A binder at this site had to grip a largely greasy helical surface, rich in leucine and methionine, while accommodating scattered polar groups and a positively charged patch. The target was protoporphyrinogen IX oxidase from a Saprospiraceae bacterium. All structures and effects were computed, by predicting complexes and comparing their interfaces, and none was measured.

Target sequence: MDILTLKALHVIGFVAWFTGLYYLGRLFVYHAEAGQKPANERDILQKQYQHMMKRVYKILCNPAMMLTWTFGIAMLALNPSYFKMGWLHIKLTLLVLLLVYHVYSKSMIRKMESGKSTMSDLRLRLYNEVPTWFLAGIVFTVVLGKAELLNYAYLGGGLIVFAALLYFGIRASQGKKAA

The 68-residue starting minibinder: FIRWLIEEIAELIKKFIKFLKKIKKILKKILKRMRKNPRERRELKKLIKIIEKIITKAKKILKKLELW

The predicted pose of the binder on its target:
């Protein structure tokens, strides 16, 4: 098994991990929306979404995360000179923070199962866009870093602008619904 | 928050170790089929050793987290 095969498996895991996190976020939103329905519909829908959340987390999110880290670490072990590259340190930092997001999403599932309040509608939608922010940050870090074109100021500034665009886009949508 | 995070990481590492053991098993099956390619066999053995090292370090970290 060569380095290109390891890279392919790592990327497959990475894509699947984000797919799982996005799907889980949609289920969180659907669960919250079901809470506004009549009691019998609410209970049926929320119970179904809770089941789907657990399955997605167990079957997709966890295995994809493990695939990402396994083959990412294997590539680093085969070529330790990667640790001298600045973009790798940024990528690893973002990946660790994404792992914290991954772990915190488990607590969100637990809270929804127990009927406890989780987040306001705005905060929940912002929470669900966090993987989008990480995706942009990680992809630009790797692509520009490998091409030796990565400018840390532009990366940081671009990510701040992207966070603002996500926030104001979601807030505009929430303002229309609140009306 | 920190104690909760440590507990969740410990659980995750247990699952990660199980995942790595499955990967090692698959790689050993592939190695058994690659009898005529010495260079490719050597590279696959190197990867299996890396996976074993990752498992060892993960078990060490898990032990530390369970004591903490």
């Amino acid at each position: 098994m060569d380095i290109l095969t390891l890279k392919a498996l790592h990327v497959i895991g990475f894509v699947a991990w984000f797919t799982g996190l996005y799907y889980l976020g949609r289920l969180f939103v659907y669960h919250a929306e079901a809470g506004q329905k009549p009691a019998n519909e609410r209970d049926i829908l929320q119970k179904q979404y809770q089941h789907m959340m657990k399955r997605v987390y167990k079957i997709l999110c966890n295995p994809a995360m493990m695939l990402t880290w396994t083959f990412g670490i294997a590539m680093l072990a085969l070529n330790p000179s990667y640790f001298k590259m600045g973009w790798l340190h940024i990528k690893l930092t973002l990946l660790v923070l994404l792992l914290v997001y991954h772990v915190y999403s488990k607590s969100m599932i637990r809270k929804m199962e127990s009927g406890k309040s989780t987040m306001s509608d705005l905060r929940l939608r912002l929470y669900n866009e966090v993987p989008t922010w990480f995706l942009a940050g990680i992809v630009f870090t790797v692509v520009l870093g490998k091409a030796e074109l990565l400018n840390y100021a532009y990366l940081g500034g671009g990510l701040i602008v992207f966070a603002a665009l996500l926030y104001f886009g979601i807030r505009a949508s929430q303002g229309k619904k609140a009306a | 928050f920190i104690r909760w995070l440590i507990e969740e990481i410990a659980e995750l590492i247990k699952k990660f170790i199980k995942f790595l053991k499955k990967i090692k098993k698959i790689l050993k099956k592939i190695l058994k089929r690659m009898r005529k390619n010495p260079r490719e066999r050597r590279e696959l053995k190197k990867l299996i050793k890396i996976i074993e090292k990752i498992i060892t370090k993960a078990k060490k970290i898990l032990k530390k987290l369970e004591l903490w």

Each mutant was made from the best design so far, called the template.

## Mutant 1: L47H

L47, on the binder's second helix, rested against target M1 and L6. Against the template, L47H likely lost on binding, and by a wide margin. No reliable pose emerged, so the new contacts were unknown, but a polar ring probably suited this greasy spot poorly.

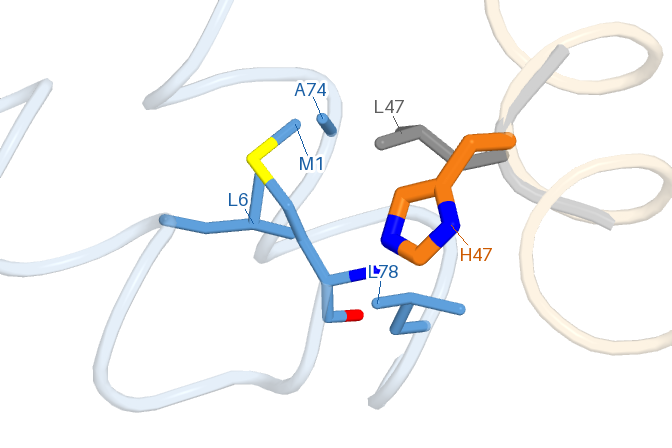
L47H, with the old side chain gray, the new one orange, and target M1, L6, A74 and L78 blue. The close-ups each come from a single predicted structure, whose polar contacts are dashed; the description keeps to bonds found in a majority of the models.

## Mutant 2: W4V

W4, on the binder's first helix, lay against target Y104 and S107. In the predictions, W4V appeared neutral. Valine made no lasting contact, and binder E8 lost its salt bridge to target K106, suggesting that neither the ring nor that bridge was essential.

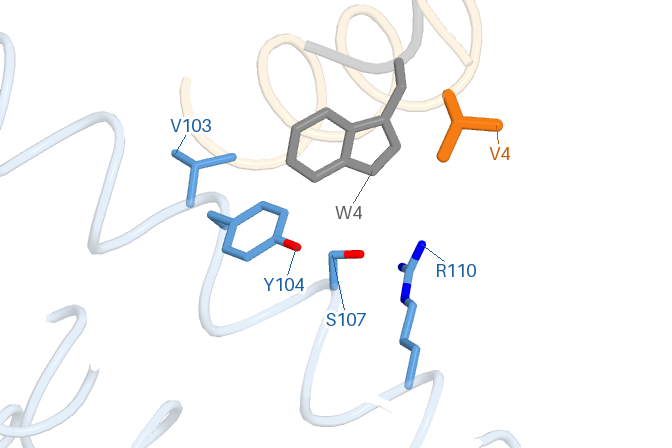
W4V beside target V103, Y104, S107 and R110.

## Mutant 3: L20D

L20D replaced a first-helix leucine that touched target T70. This mutant's predicted binding was stronger than the template's, and it became the new template. Aspartate formed a hydrogen bond with T70, plausibly giving the threonine hydroxyl a partner that leucine could not supply.

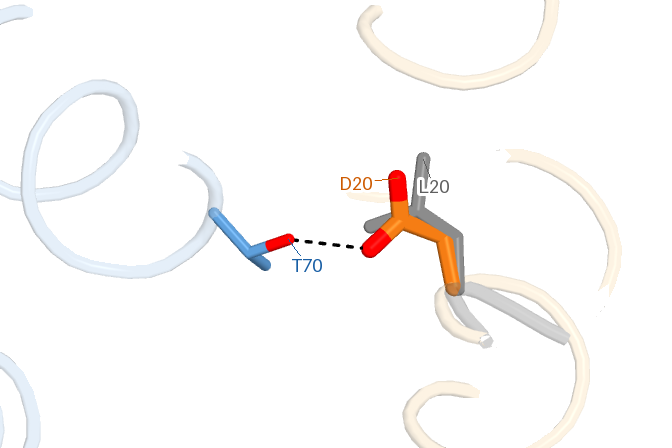
L20D beside target T70.

## Mutant 4: L5K and F16H

On the binder's first helix, L5 grazed target V103, while F16 met target M66 and T70. Together, L5K and F16H likely tied with the template on binding.

K5 found no steady partner, while H16 kept M66 and hydrogen-bonded to T70. Binder F19 and D20 gained packing, W4 traded target Y104 for R110, and binder E8 lost target V103 and K106. Gains and losses may have cancelled.

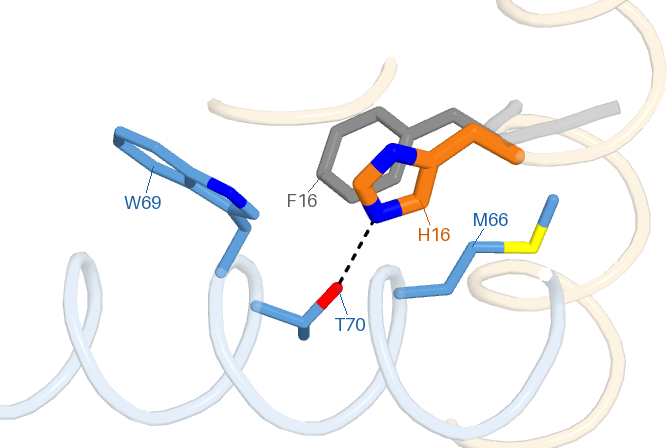
F16H beside target M66, W69 and T70.

## Mutant 5: E43F

E43, on the binder's second helix, only brushed target M1. As modelled, E43F appeared to boost binding, and it was carried forward. The ring reached target M1, D2, I3, L6 and L78, probably burying a mostly nonpolar patch that glutamate had left unused.

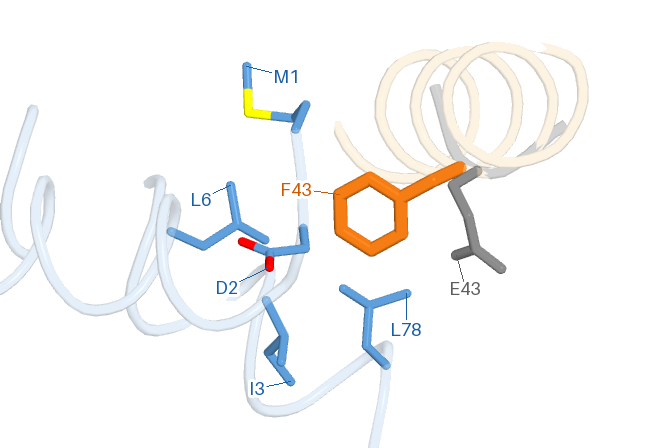
E43F beside target M1, D2, I3, L6 and L78.

## Mutant 6: F16I

F16I replaced a binder ring that now spanned target M66, W69 and T70. Computed binding was weaker than the template's. Isoleucine only skimmed target M65 and M66, although binder L12 and D20 gained packing. The shorter, branched side chain seemed to lack a ring's reach.

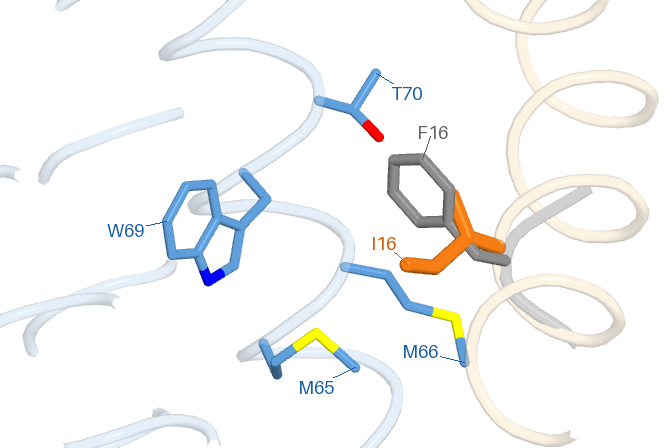
F16I beside target M65, M66, W69 and T70.

## Mutant 7: F1L and E8D

F1, in the binder's opening loop, touched target Y104. First-helix E8 met target V103 and formed salt bridges with K106 and R110. Against the template, F1L with E8D likely won on binding, and both were kept.

L1 had no stable contact. D8 retained the R110 bridge and lay against K106, while binder I9 gained target V103 and binder F16 lost target T70. The shorter acid may have let the helix settle differently, but neither mutation was tested alone.

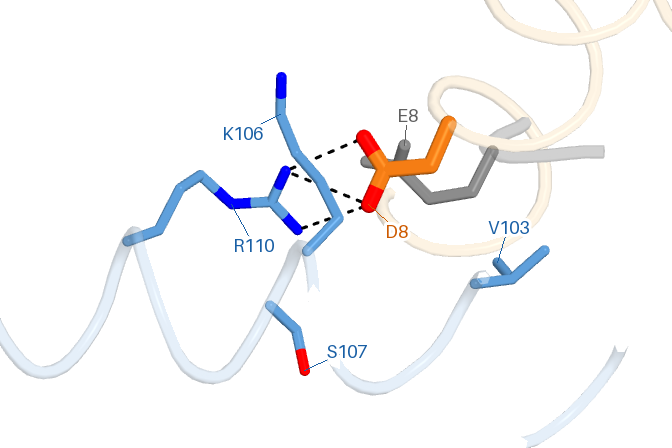
E8D beside target V103, K106, S107 and R110.

## Mutant 8: L5M

Binder L5 made only glancing contact with target V103. In the predictions, L5M appeared neutral and was not kept. Methionine packed more fully against V103, but its flexibility may have offset that gain.

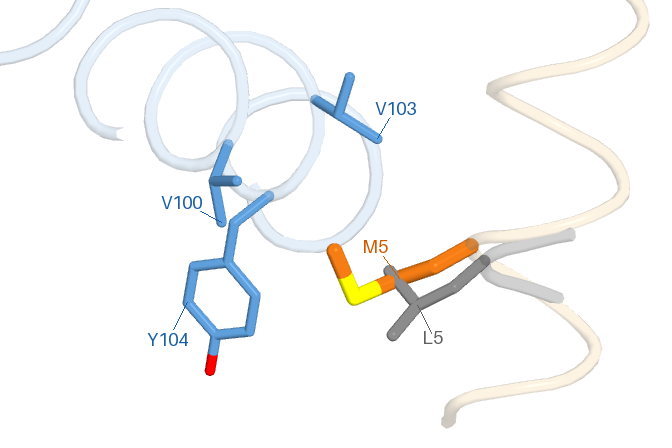
L5M beside target V100, V103 and Y104.

## Mutant 9: L47W

L47W enlarged the binder leucine that sat against target L6. Predicted binding was far weaker than the template's. Tryptophan touched target T5 and L6, but binder I9, F43 and L44 lost their contacts with target V103, L6 and M1, respectively. Its bulk probably pushed the binder out of position.

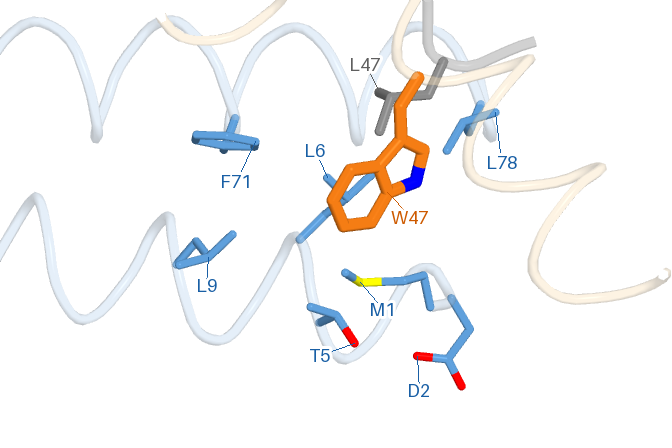
L47W among target M1, T5, L6 and L78.

## Mutant 10: D20H

Binder D20 held a hydrogen bond to target T70. Against the template, D20H likely lost heavily on binding. Histidine both hydrogen-bonded to T70 and packed against it, yet binder I9 and I23 lost target V103 and F71, respectively. Aspartate's small size or charge may therefore have mattered beyond the bond itself.

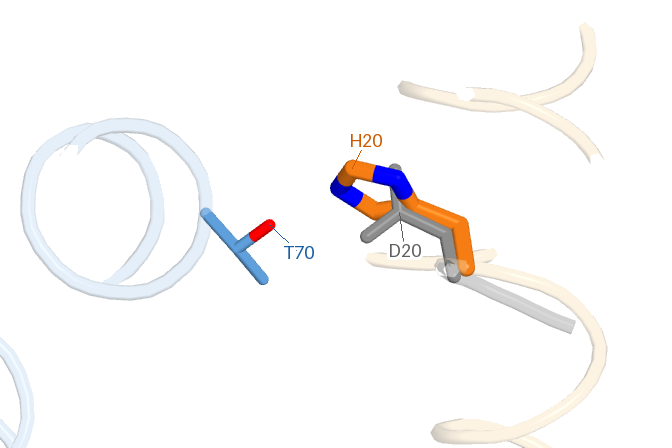
D20H beside target T70.

## Mutant 11: E40D

E40, on the binder's second helix, grazed target M1. As computed, E40D appeared to leave binding unchanged, and the template stood. Aspartate grazed M1 too, consistent with a peripheral position, while binder I23 lost target F71 at no evident cost.

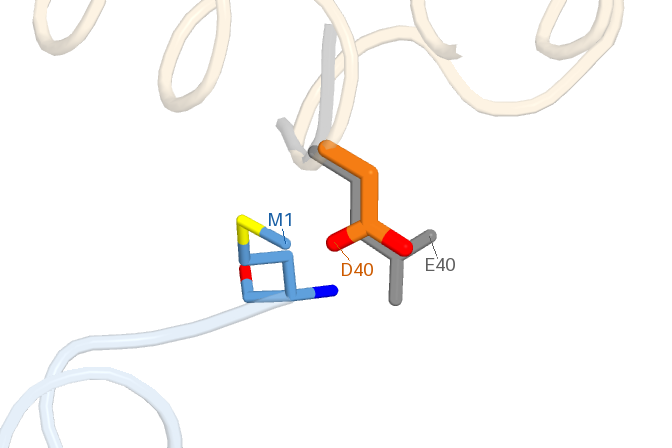
E40D beside target M1.

## Mutant 12: F19A and E40K

F19A removed a first-helix ring lying on target M66 and L67, and E40K reversed a binder charge near target M1. The pair's modelled binding was weaker than the template's. A19 scarcely reached M66, and K40 had no steady partner. Lost ring packing was the likelier cause, though the charge reversal could not be excluded.

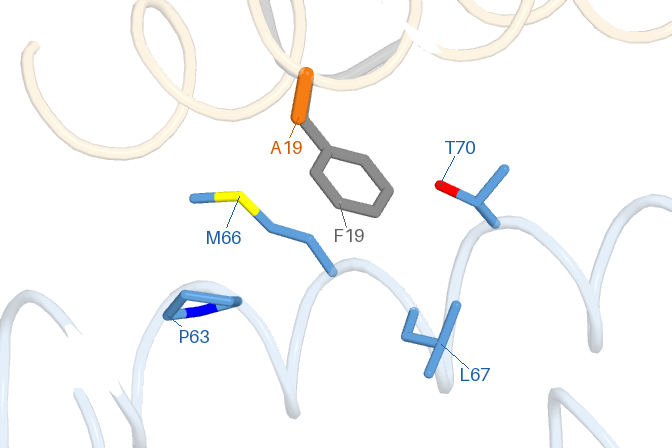
F19A beside target P63, M66, L67 and T70.

## Mutant 13: F43I

Binder F43 covered target M1, D2, I3, L6 and L78. F43I likely lost to the template on binding. Isoleucine only brushed M1, and binder I9 and L44 lost target V103 and M1, respectively. Hydrophobicity without the ring's length and breadth seemed insufficient.

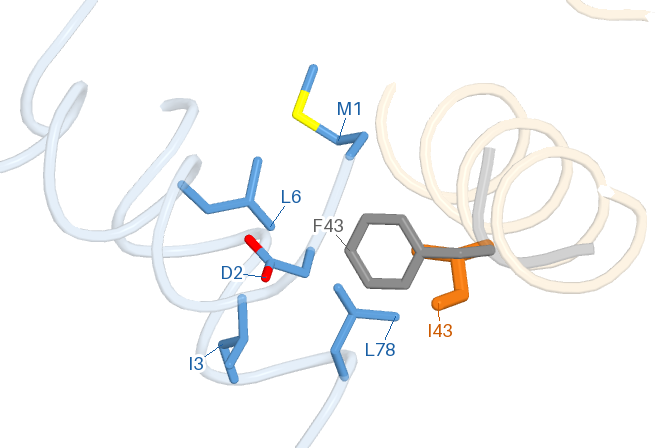
F43I beside target M1, D2, I3, L6 and L78.

## Mutant 14: R3Q and K46R

R3, on the binder's first helix, had no lasting target contact, while second-helix K46 leaned on target L78. In the predictions, R3Q with K46R appeared neutral, and neither was kept. Q3 remained unengaged and R46 only skimmed L78, suggesting that these positions contributed little.

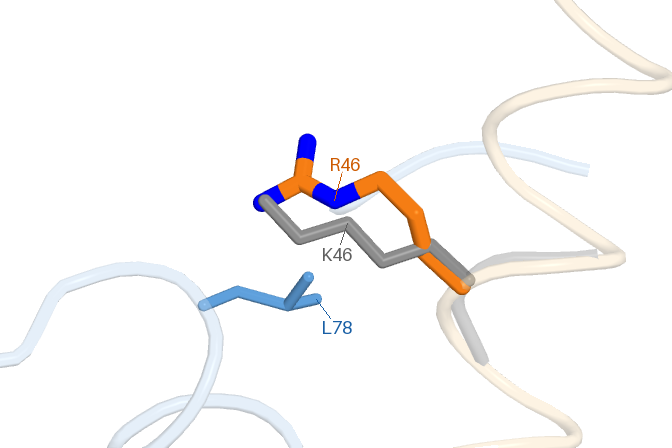
K46R beside target L78.

## Mutant 15: F16W and R33E

F16W enlarged the binder ring touching target M66, and R33E changed a first-helix residue with no steady target partner. Expected binding was on par with the template's. W16 kept M66, added target I73 and hydrogen-bonded to T70, while binder E33 stayed unengaged. Another ring seemed acceptable here, but the contacts did not explain the lack of gain.

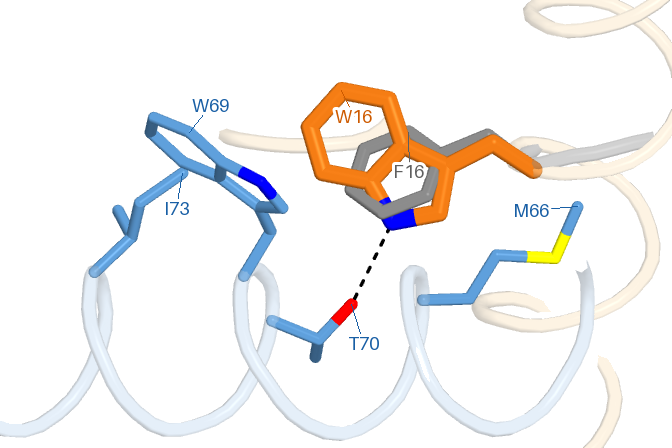
F16W beside target M66, W69, T70 and I73.

## Mutant 16: I9F and L12M

On the binder's first helix, I9 touched target V103 and L12 touched target M65. Against the template, I9F with L12M likely tied on binding and was not kept. Both new side chains retained those partners and added target L99, while binder F16 regained target W69 and T70. Why the extra packing did not help was unclear.

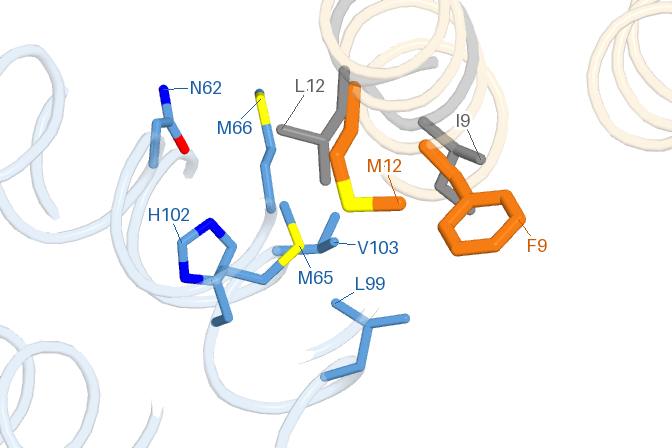
L12M and I9F beside target M65, M66, L99 and V103.

## The resulting design and the target's preferences

The best design was mutant 7, which carried F1L, E8D, L20D and E43F. Its interface was confidently modelled, and its predicted binding was far stronger than the starting design's.

Final sequence: LIRWLIEDIAELIKKFIKFDKKIKKILKKILKRMRKNPRERRFLKKLIKIIEKIITKAKKILKKLELW

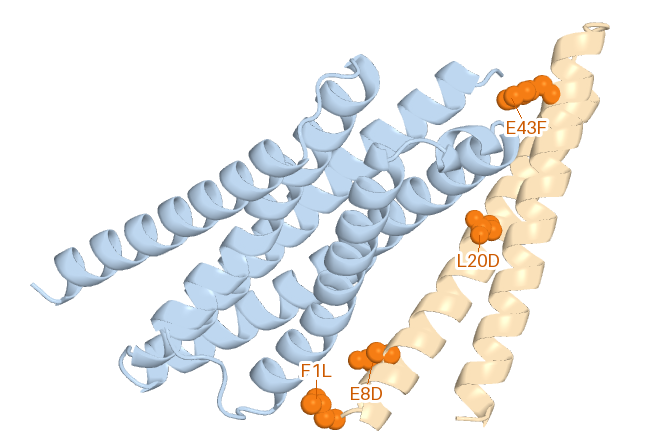
The final complex, with the target pale blue, the binder pale orange and the side chains changed from the start as orange spheres.

On the binder's second helix, the predictions favored phenylalanine at 43, spread over the target's N-terminal residues and L78, and leucine at 47 against target L6. Binder I50 and I54 extended this nonpolar face over target I73, A74, A77 and L78, but were never varied.

On the first helix, they favored aspartate at 20, hydrogen-bonded to target T70, and a ring at 16 against target M66. Evidence from paired mutations also supported phenylalanine at 19 on target M66 and L67, and a short acid at 8 facing target R110. Binder positions 3, 4, 5, 33 and 46 tolerated the substitutions tried.

The predictions argued most strongly against histidine or tryptophan at 47 and histidine at 20, and more moderately against isoleucine in place of the rings at 16 and 43. Extra packing around target L99 and V103 did not by itself improve predicted binding, so a side chain's fit seemed a better guide than its bulk.